# Heavy- and light-chain mutations against a DUF6431 domain

The target is a DUF6431 domain-containing protein from Moorella.

Target sequence: MQLIFYTTVSPEEYCRQGKNFPFPKLDYCPNCRIKVPPQKHGFFDRNAITADFSGRILIRRYYCQYCHTTFSYLPSFCLPHFQYWLE

Starting antibody Fv, with each chain numbered sequentially from its own first residue: VH: EVQLVESGGGLVKPGGSLRLSCAASGFTVDDYYMHWVRQAPGKGLEWVSSIDRYDDDTYYADSVKGRFTISRDNSGNSLFLQMNSLRVEDTAVYYCARLNEREDDSGHYEYFDNWGQGTLVTVSS VL: QSVLTQTPSASGTPGQRVTISCSGSRSNIGYSGAYWFQQFPGAAPQLLIYRDDKRPSGVPARFSGSKSDTSASLAISGLRSEDEAHYYCAAWDGSRNAWVFGGGTKVTVL

Here is the predicted structure of the unmutated complex.
């Protein structure tokens, strides 16, 4: 499952900050709506290629122990095309 | 093949400090959530601290916050627990434990699959 | 004091069924489900049941778990002398952001 968070931070700056990026907090599970913050579940990295950027980005992951769902927390500059980041 | 071996326990006076080590083999310590769980003599299990994989986020039981520090050294494949300002109620066997994960069509599951033998910490005057 | 409440002891004769209870809350058993560990004297705990009713490979089918709302049970059918041990329930507590354990149940085989 994928989540998008809004950011005005450029892809270059996002990459520079890496795992120190101040990801917006999740106060509840976006899948099952339980009001318990999902557990942090590490990162994975992807190549990211856009017209103005080429590099690797870290994607924050979460896990909800209630509904057993993992999800990826993507920055809004991945919109509208998910495939740009996966390729 | 997977083994966890704790060391560094011993006798210490209240207010003292002690550093526990957990040597891991058969896996890379940075790839797993790692935990310290303790058991006072004749009592039940109590979770103490955890360290997240990759991002080194740390978590502590309220009873040890500000006094204990969990860390790891990936070059030596080891987990540590620095214990400061020790109290008599910290007397326990301290276990190092690995949280493993399994995923199937029904969901994602996490569980403690490997524990060390434990190391005894005695806090006494 | 343990966050999860277990009765301190249970007993049975060989072949009987023994049930152990564990009481929690919406933030722990009602959230993550229940986990069960077996601990023999002088040994580390071993996982017996995960997520309410799931058995890892190698755990005999006579061990079974269940959950109802915020409480969990472990049943041992066909009780054997080698089942004499301490049994602990556990859960992830989503509001404490921590693992929580019960105080344990000593099972005695008569």
């Amino acid at each position: 499952m994928q989540l998008i968070f809004y950011t005005t931070v450029s892809p270059e700056e996002y990459c520079r900050q890496g795992k120190n990026f101040p990801f917006p907090k999740l106060d509840y599970c976006p899948n099952c709506r339980i009001k318990v913050p999902p557990q942090k579940h590490g990162f994975f990295d992807r190549n990211a290629i856009t017209a103005d950027f080429s590099g690797r980005i870290l994607i924050r992951r979460y896990y909800c122990q209630y509904c057993h769902t993992t999800f990826s927390y993507l920055p809004s500059f991945c919109l509208p095309h998910f495939q740009y980041w996966l390729e | 093949e997977v083994q966890l071996v704790e060391s560094g326990g011993g006798l210490v006076k209240p207010g003292g400090s002690l550093r526990l080590s957990c040597a891991a083999s058969g896996f890379t310590v940075d790839d797993y959530y790692m935990h310290w769980v303790r058991q006072a003599p004749g009592k039940g299990l109590e979770w103490v601290s955890s360290i997240d994989r990759y991002d080194d986020d740390t978590y502590y039981a309220d009873s040890v916050k500000g006094r204990f520090t969990i860390s790891r050294d990936n070059s030596g494949n080891s987990l540590f627990l620095q214990m400061n300002s020790l109290r008599v109620e910290d007397t326990a066997v301290y276990y190092c434990a690995r949280l493993n994960e399994r995923e199937d069509d029904s969901g994602h599951y996490e569980y403690f699959d490997n524990w060390g033998q434990g190391t005894l910490v005695t806090v006494s005057s | 004091q343990s966050v999860l409440t277990q009765t301190p002891s249970a007993s049975g004769t060989p072949g009987q069924r023994v049930t152990i209870s564990c009481s929690g809350s919406r933030s722990n058993i009602g959230y993550s489900g229940a986990y069960w560990f077996q601990q023999f004297p002088g040994a580390a705990p071993q996982l017996l049941i995960y997520r309410d009713d799931k058995r890892p490979s190698g755990v005999p089918a006579r061990f079974s778990g269940s959950k109802s709302d915020t409480s969990a049970s472990l049943a041992i059918s066909g009780l054997r002398s080698e089942d004499e041990a301490h049994y602990y329930c556990a859960a992830w507590d989503g509001s404490r952001n921590a693992w929580v354990f019960g105080g344990g149940t000593k099972v005695t085989v008569l």

The structures and binding effects described here were all computed, not measured.

## 1. Heavy-chain positions 55 and 108

The first variant carried two heavy-chain mutations: aspartate 55 to tyrosine, in CDR-H2, and histidine 108 to leucine, in CDR-H3. In the parent, Asp55 packed against the target's Phe43 and formed a salt bridge with its Arg60. His108 packed on target Tyr63 and Thr70, while its backbone hydrogen-bonded to Tyr63 and His68.

Predicted binding was essentially unchanged, so the parent was kept. Tyr55 still packed on Phe43 and also reached Leu58, but the salt bridge to Arg60 was gone, as was the one between heavy-chain Asp57 and target Lys40. Leu108 kept the backbone bonds and the packing on Tyr63. Added nonpolar contact may have offset the lost charge pairing.

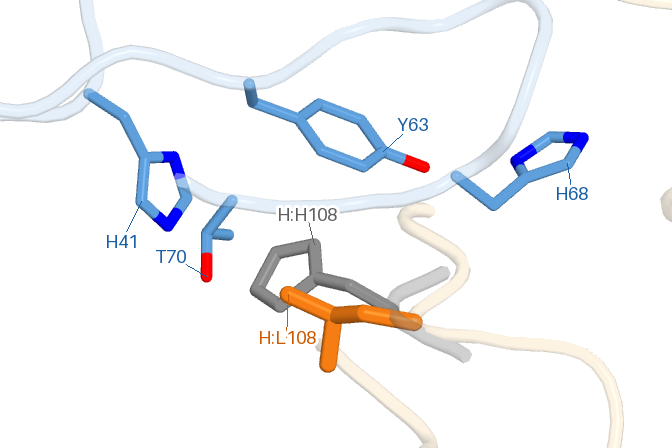
Heavy-chain histidine 108 to leucine, near target His41, Tyr63, His68 and Thr70, with the old side chain in gray, the new one in orange and target residues in blue. In every panel, a dashed line is a polar contact in that particular model; the text counts only contacts that most of the models share.

## 2. Heavy-chain position 55

Here aspartate 55 to proline was the only mutation. The parent's Asp55 offered a negative charge to target Arg60 and packed on Phe43.

The variant was predicted to bind worse, and the parent remained in place. The model did not settle on a reliable arrangement of the complex, so new contacts cannot be described. Proline has no charge with which to pair with Arg60, which probably contributed.

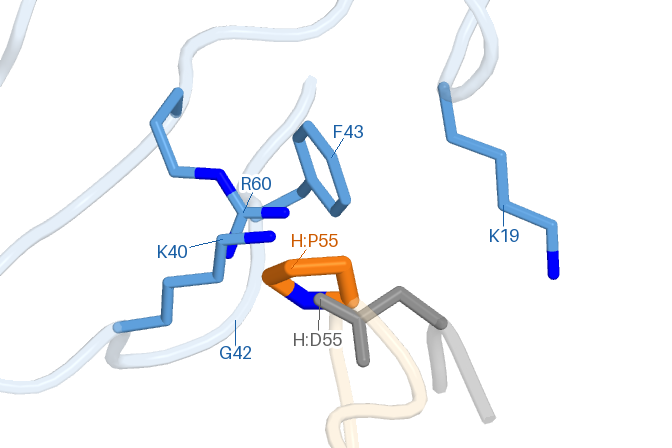
Heavy-chain aspartate 55 to proline, laid onto the earlier design's pose, near target Lys19, Lys40, Gly42, Phe43 and Arg60.

## 3. Heavy-chain positions 59 and 108

This variant combined tyrosine 59 to glutamate, at the end of the CDR-H2 region, with histidine 108 to valine in CDR-H3. Tyr59 had made only slight contact with target Lys40. His108 had the packing and backbone bonds described in the first trial.

In silico, the variant performed about as well as the parent, which was retained. Glu59 made no lasting contact with the target. Val108 still packed on Tyr63 and Thr70 and kept backbone bonds to Tyr63 and His68. Because the backbone supplied those bonds, they could plausibly survive a change of side chain.

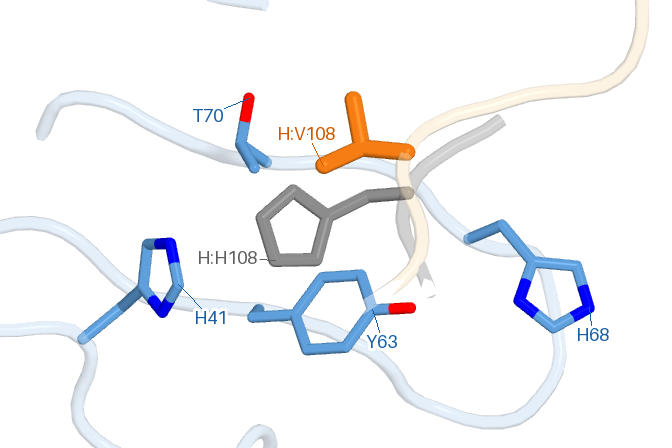
Heavy-chain histidine 108 to valine, near target His41, Tyr63, His68 and Thr70.

## 4. Heavy-chain positions 53 and 101

Arginine 53 to glycine, in CDR-H2, was paired with glutamate 101 to aspartate, in CDR-H3. Both parent residues hydrogen-bonded to target His41.

Predicted binding was reduced, and neither mutation was carried forward. No dependable pose emerged. Glycine has no side chain to replace arginine's hydrogen bond, and aspartate is shorter than glutamate, so contact with His41 may have weakened. The two effects cannot be separated.

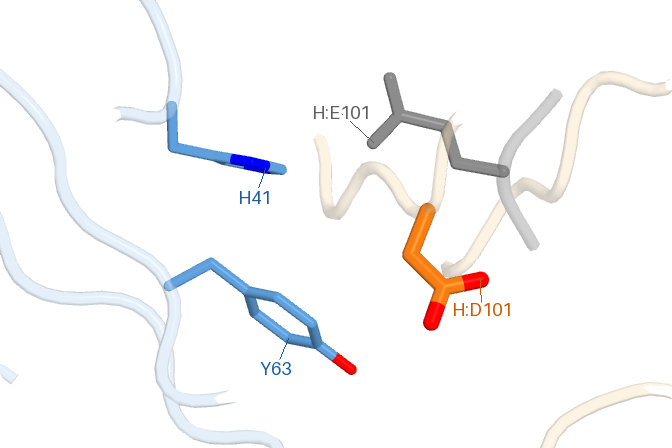
Heavy-chain glutamate 101 to aspartate, near target His41 and Tyr63.

## 5. Light-chain position 94

A single mutation changed glycine 94 to proline in CDR-L3. Gly94 had only grazed target Val36.

The variant outperformed the parent in silico and became the new parent, carrying Pro94. The proline packed against Val36, a nonpolar pairing that likely helped.

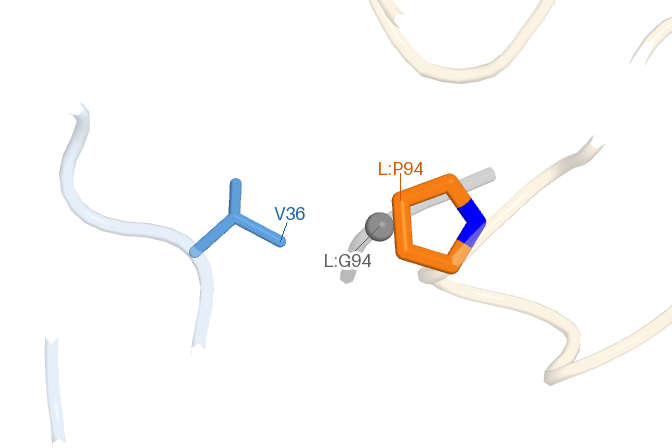
Light-chain glycine 94 to proline, near target Val36.

## 6. Light-chain position 32

Serine 32 to arginine was made alone in CDR-L1. The small Ser32 lay close to target Gln65 and His68 but made little contact with either.

Predicted binding fell sharply, and the parent stayed. The complex had no trustworthy pose. A long, charged side chain may have been hard to accommodate where a small, neutral one had been.

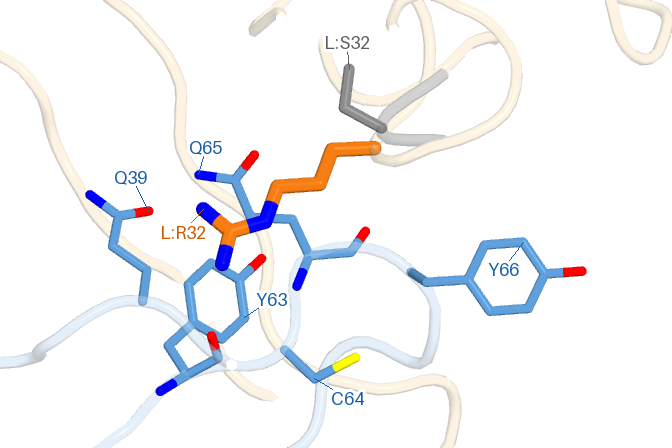
Light-chain serine 32 to arginine, laid onto the earlier design's pose, near target Gln39, Tyr63, Cys64, Gln65 and Tyr66.

## 7. Heavy-chain positions 33 and 57

Tyrosine 33 to tryptophan, in CDR-H1, was joined by aspartate 57 to alanine, in CDR-H2. The side chain of Tyr33 hydrogen-bonded to the backbone of target Lys40, and Asp57 formed a salt bridge with the same lysine.

This variant was predicted to bind far worse, leaving the parent unchanged. Its binding mode was unresolved. Alanine cannot form a salt bridge with Lys40, a likely cost, although the pair alone does not show which mutation mattered more.

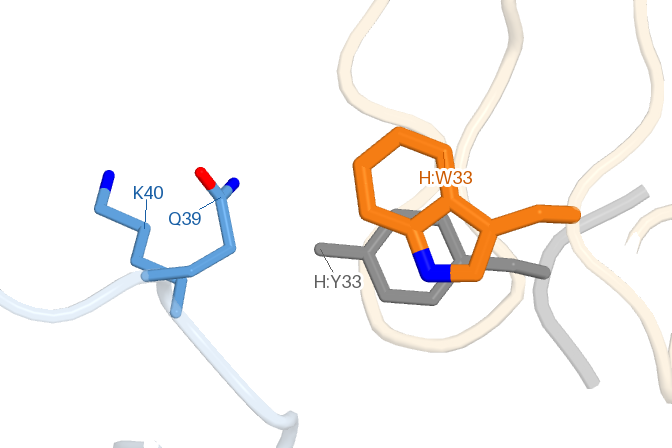
Heavy-chain tyrosine 33 to tryptophan, near target Gln39 and Lys40.

## 8. Three heavy-chain positions and light-chain position 31

Four mutations were made together: heavy-chain tyrosine 33 to leucine, aspartate 55 to serine and aspartate 57 to asparagine, and light-chain tyrosine 31 to arginine. The parent's Tyr33 bonded to the Lys40 backbone, while Asp55 and Asp57 paired with target Arg60 and Lys40. Light-chain Tyr31, in CDR-L1, packed on target Ile34, Val36, Gln65 and Tyr66.

The variant greatly underperformed in silico, and the parent was kept. Again, no pose could be relied on. The set removed two negative charges facing basic residues and two aromatic side chains, a plausible combined loss that cannot be assigned to one position.

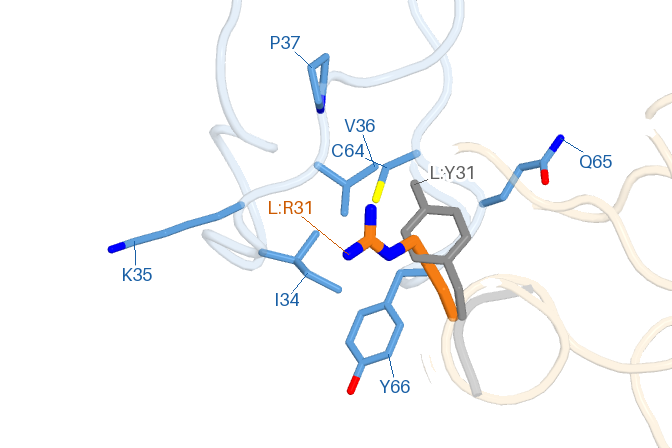
Light-chain tyrosine 31 to arginine, laid onto the earlier design's pose, near target Ile34, Lys35, Val36, Pro37, Cys64, Gln65 and Tyr66.

## 9. Heavy-chain positions 52 and 54

In CDR-H2, aspartate 52 to glutamate accompanied tyrosine 54 to histidine. Asp52 had made slight contact with target Lys40. Tyr54 packed on Gly42, and its backbone hydrogen-bonded to Lys19.

Predicted binding improved, so Glu52 and His54 joined Pro94 in the new parent. His54 kept the backbone bond to Lys19, and its side chain gained a hydrogen bond to the backbone of Phe43. Glu52 still made only light contact, now with Gln39 and Lys40. The new polar bond may have helped, but the mutations were not tested separately.

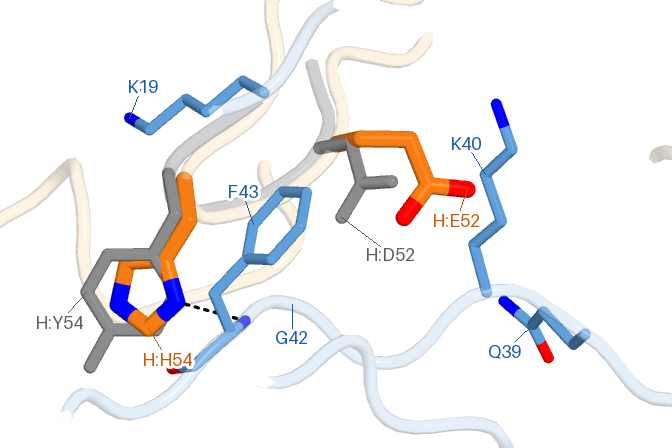
Heavy-chain tyrosine 54 to histidine and aspartate 52 to glutamate, near target Lys19, Gln39, Lys40, Gly42 and Phe43.

## 10. Light-chain positions 92 and 99

Tryptophan 92 to tyrosine, in CDR-L3, was tested with tryptophan 99 to tyrosine, at that loop's end. Trp92 packed on target Gln39 and Gln65, whereas Trp99 only brushed Gln65.

The variant was predicted to bind better, and both tyrosines were carried forward. Tyr92 kept its packing on Gln65 but not on Gln39, while Tyr99 formed a hydrogen bond to Gln65. Tyrosine's hydroxyl suits a polar glutamine, a possible reason for the gain.

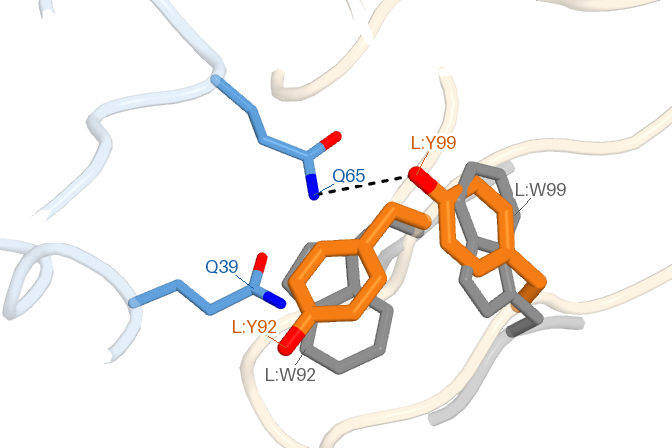
Light-chain tryptophan 92 to tyrosine and tryptophan 99 to tyrosine, near target Gln39 and Gln65.

## 11. Heavy-chain position 33

Tyrosine 33 to tryptophan was now tested alone. In this parent, Tyr33 made only marginal contact with target Gln39.

Predicted binding was about the same, and the parent kept its tyrosine. Trp33 packed on Gln39 and Lys40 and bonded to the Lys40 backbone. Nearby heavy-chain Glu52 packed on Lys40, bonded to the Gly42 backbone and formed a salt bridge with Arg60. The contacts do not explain why these additions brought no predicted gain.

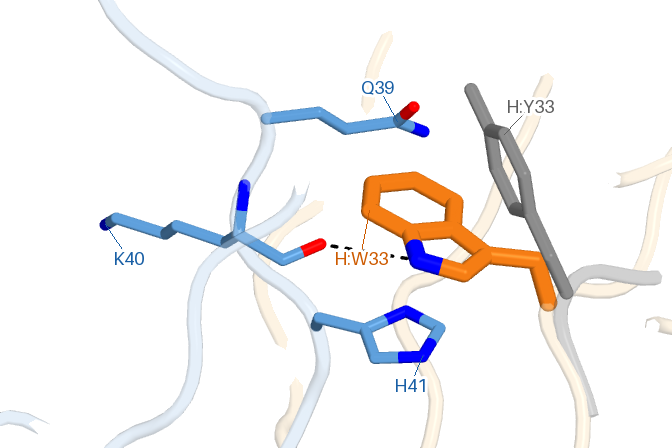
Heavy-chain tyrosine 33 to tryptophan, near target Gln39, Lys40 and His41.

## 12. Two heavy-chain and two light-chain positions

This variant combined heavy-chain aspartate 57 to glutamate and histidine 108 to phenylalanine with light-chain serine 32 to aspartate and arginine 51 to alanine. Asp57 paired with target Lys40. His108 bonded to His41, packed on Tyr63 and Thr70, and kept backbone bonds to Tyr63 and His68. Ser32 lay near Gln65. Arg51, in CDR-L2, hydrogen-bonded to His68 and the Tyr66 backbone and packed on His68.

Predicted binding was greatly reduced, and all four mutations were dropped. The pose was too uncertain to read. Alanine could not replace arginine's side-chain hydrogen bonds, one possible contributor among four.

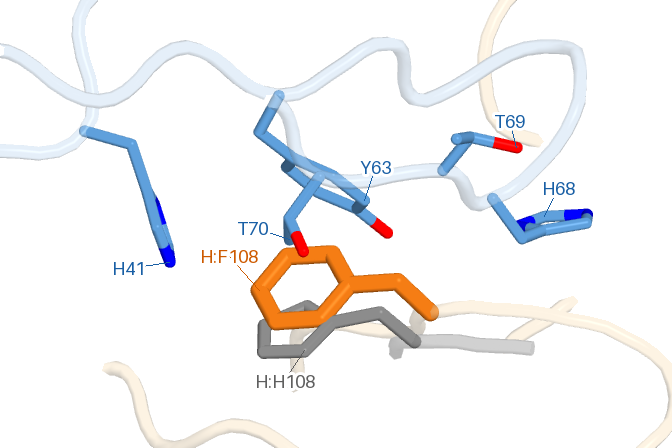
Heavy-chain histidine 108 to phenylalanine, laid onto the earlier design's pose, near target His41, Tyr63, His68, Thr69 and Thr70.

## 13. Heavy-chain position 33 and light-chain position 92

Heavy-chain tyrosine 33 to tryptophan returned, now with light-chain tyrosine 92 to serine. Tyr33 lightly touched target Gln39, and Tyr92 packed on Gln65.

The variant was predicted to bind far worse, and the parent held its place. No firm pose was found. Since tryptophan 33 alone had been neutral in this same parent, the loss of an aromatic ring at position 92, or its combination with Trp33, was the likelier cause.

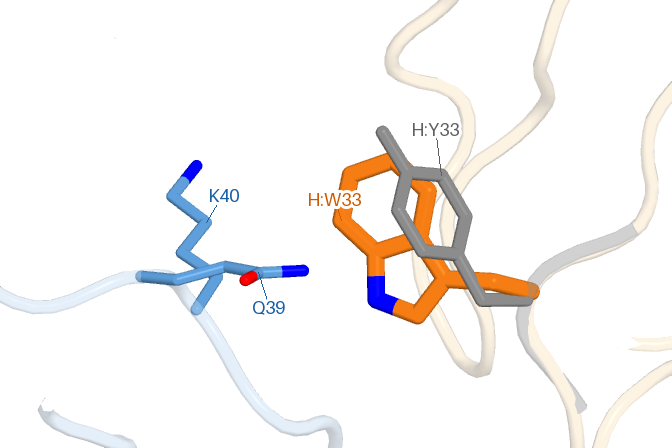
Heavy-chain tyrosine 33 to tryptophan, laid onto the earlier design's pose, near target Gln39 and Lys40.

## 14. Two heavy-chain and two light-chain positions

Heavy-chain tyrosine 33 to tryptophan was combined with glutamate 110 to methionine in CDR-H3, and light-chain glycine 33 to aspartate in CDR-L1 with proline 94 back to glycine. Heavy-chain Tyr33 lightly touched target Gln39. Glu110 bonded to His41 and packed on Tyr63, light-chain Gly33 had no steady contact, and Pro94 packed on Val36.

Predicted binding improved, and all four mutations entered the new parent. Trp33 packed on Gln39 and bonded to His41. Met110 packed on His41 and Tyr63, and light-chain Asp33 bonded to and packed on His68. Gly94 only skimmed Val36. Heavy-chain Glu52 also gained packing on Lys40 and bonds to the backbones of His41 and Gly42, while light-chain Arg51 lost its packing on His68. The new polar contacts may have outweighed the losses, but no single mutation can be credited.

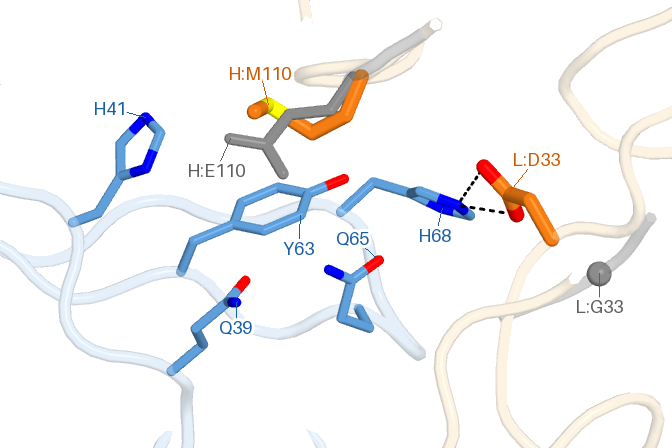
Heavy-chain glutamate 110 to methionine and light-chain glycine 33 to aspartate, near target Gln39, His41, Tyr63, Gln65 and His68.

## 15. Heavy-chain positions 53 and 55

Arginine 53 to glutamine was paired with aspartate 55 to glutamate, both in CDR-H2. Arg53 packed on target His41 but lay near the like-charged Arg61. Asp55 packed on Phe43 and paired with Arg60.

The variant fell far short of the parent in silico, so the parent remained. Gln53 packed on His41 and Gly42. Glu55 kept the salt bridge but lost its packing on Phe43, and heavy-chain Trp33 and Glu52 lost bonds to His41. Glutamate's extra length may have disturbed this area, though the contacts do not fully account for so large a drop.

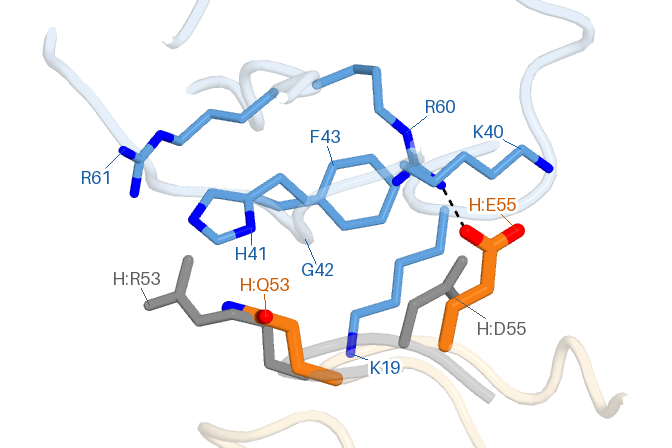
Heavy-chain arginine 53 to glutamine and aspartate 55 to glutamate, near target Lys19, Lys40, His41, Gly42, Phe43, Arg60 and Arg61.

## 16. Heavy-chain position 55 and light-chain position 32

Heavy-chain aspartate 55 to glutamate was tested again, this time with light-chain serine 32 to tyrosine. Asp55 had its usual contacts with Phe43 and Arg60, and Ser32 barely met Gln65.

Predicted binding was again much reduced, and the parent was retained. Glu55 packed on Phe43 and paired with both Lys40 and Arg60, while Tyr32 packed on Gln65 and Tyr66. Heavy-chain Trp33 lost its bond to His41, and Glu52 lost its bonds to the His41 and Gly42 backbones. Those losses may have mattered, but the contacts alone do not explain the size of the fall.

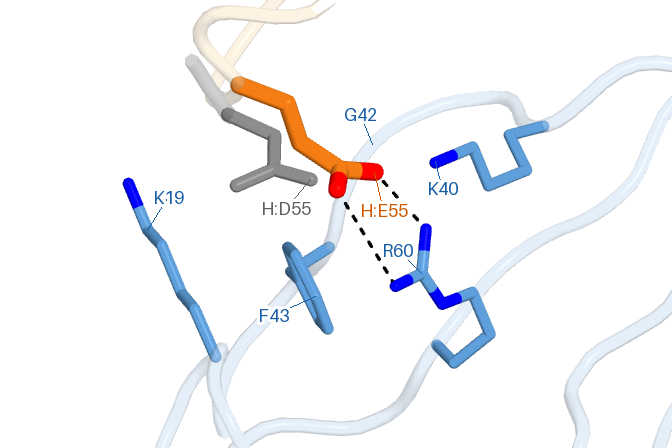
Heavy-chain aspartate 55 to glutamate, near target Lys19, Lys40, Gly42, Phe43 and Arg60.

## The overall best design

The best design was the variant from trial 14, predicted to bind far better than the starting antibody. Relative to that start, it carried heavy-chain Trp33, Glu52, His54 and Met110, and light-chain Asp33, Tyr92 and Tyr99. Light-chain position 94 was glycine once more. Confidence in its modelled interface was moderate.

Final sequence: VH: EVQLVESGGGLVKPGGSLRLSCAASGFTVDDYWMHWVRQAPGKGLEWVSSIERHDDDTYYADSVKGRFTISRDNSGNSLFLQMNSLRVEDTAVYYCARLNEREDDSGHYMYFDNWGQGTLVTVSS VL: QSVLTQTPSASGTPGQRVTISCSGSRSNIGYSDAYWFQQFPGAAPQLLIYRDDKRPSGVPARFSGSKSDTSASLAISGLRSEDEAHYYCAAYDGSRNAYVFGGGTKVTVL

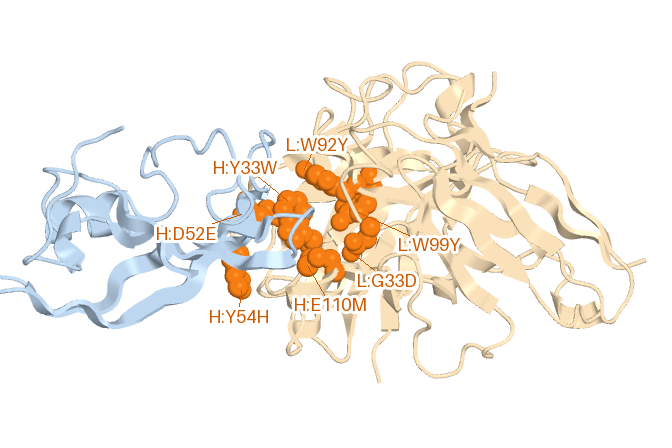
The whole final complex, with the target in pale blue, the binder in pale orange and the side chains that differ from the start as orange spheres.

## What this target wants from a binder

The predictions favor acidic side chains in CDR-H2 facing the target's basic Lys40 and Arg60. Heavy-chain Asp55 is the safest choice at its position: proline alone was worse, and serine and glutamate appeared only in much weaker combinations. Tyrosine there was neutral alongside Leu108, so the charge is not strictly essential. Keeping Asp57 is also favored, though its replacements were never tested alone. Glu52 and His54 arrived together in an improved variant and are best treated as a pair.

Around target His41, heavy-chain Arg53 and Glu101 are worth keeping, with the caution that their replacements were always tested in combination. An aromatic residue suits heavy-chain position 33, but tryptophan brought no gain by itself. Met110 offers nonpolar contact with His41 and Tyr63, and its benefit remains tied to its companions. Position 108 tolerated leucine and valine in neutral pairs; phenylalanine appeared only in a poor combination.

On the light chain, the predictions favor aromatic Tyr31 and Tyr92 and a small Ser32. Arginine at position 32 was strongly unfavorable alone, and aspartate and tyrosine there occurred only in poor combinations. Arg51 is a sensible residue to keep, and Asp33 is a promising partner for target His68, both with the doubt that comes from grouped mutations. Proline 94 helped early but was not needed in the best design.

The broader lesson is to match charge, preserve aromatic contacts and avoid bulk at light-chain position 32. A longer list of contacts is not enough: several variants gained contacts without any predicted gain in binding.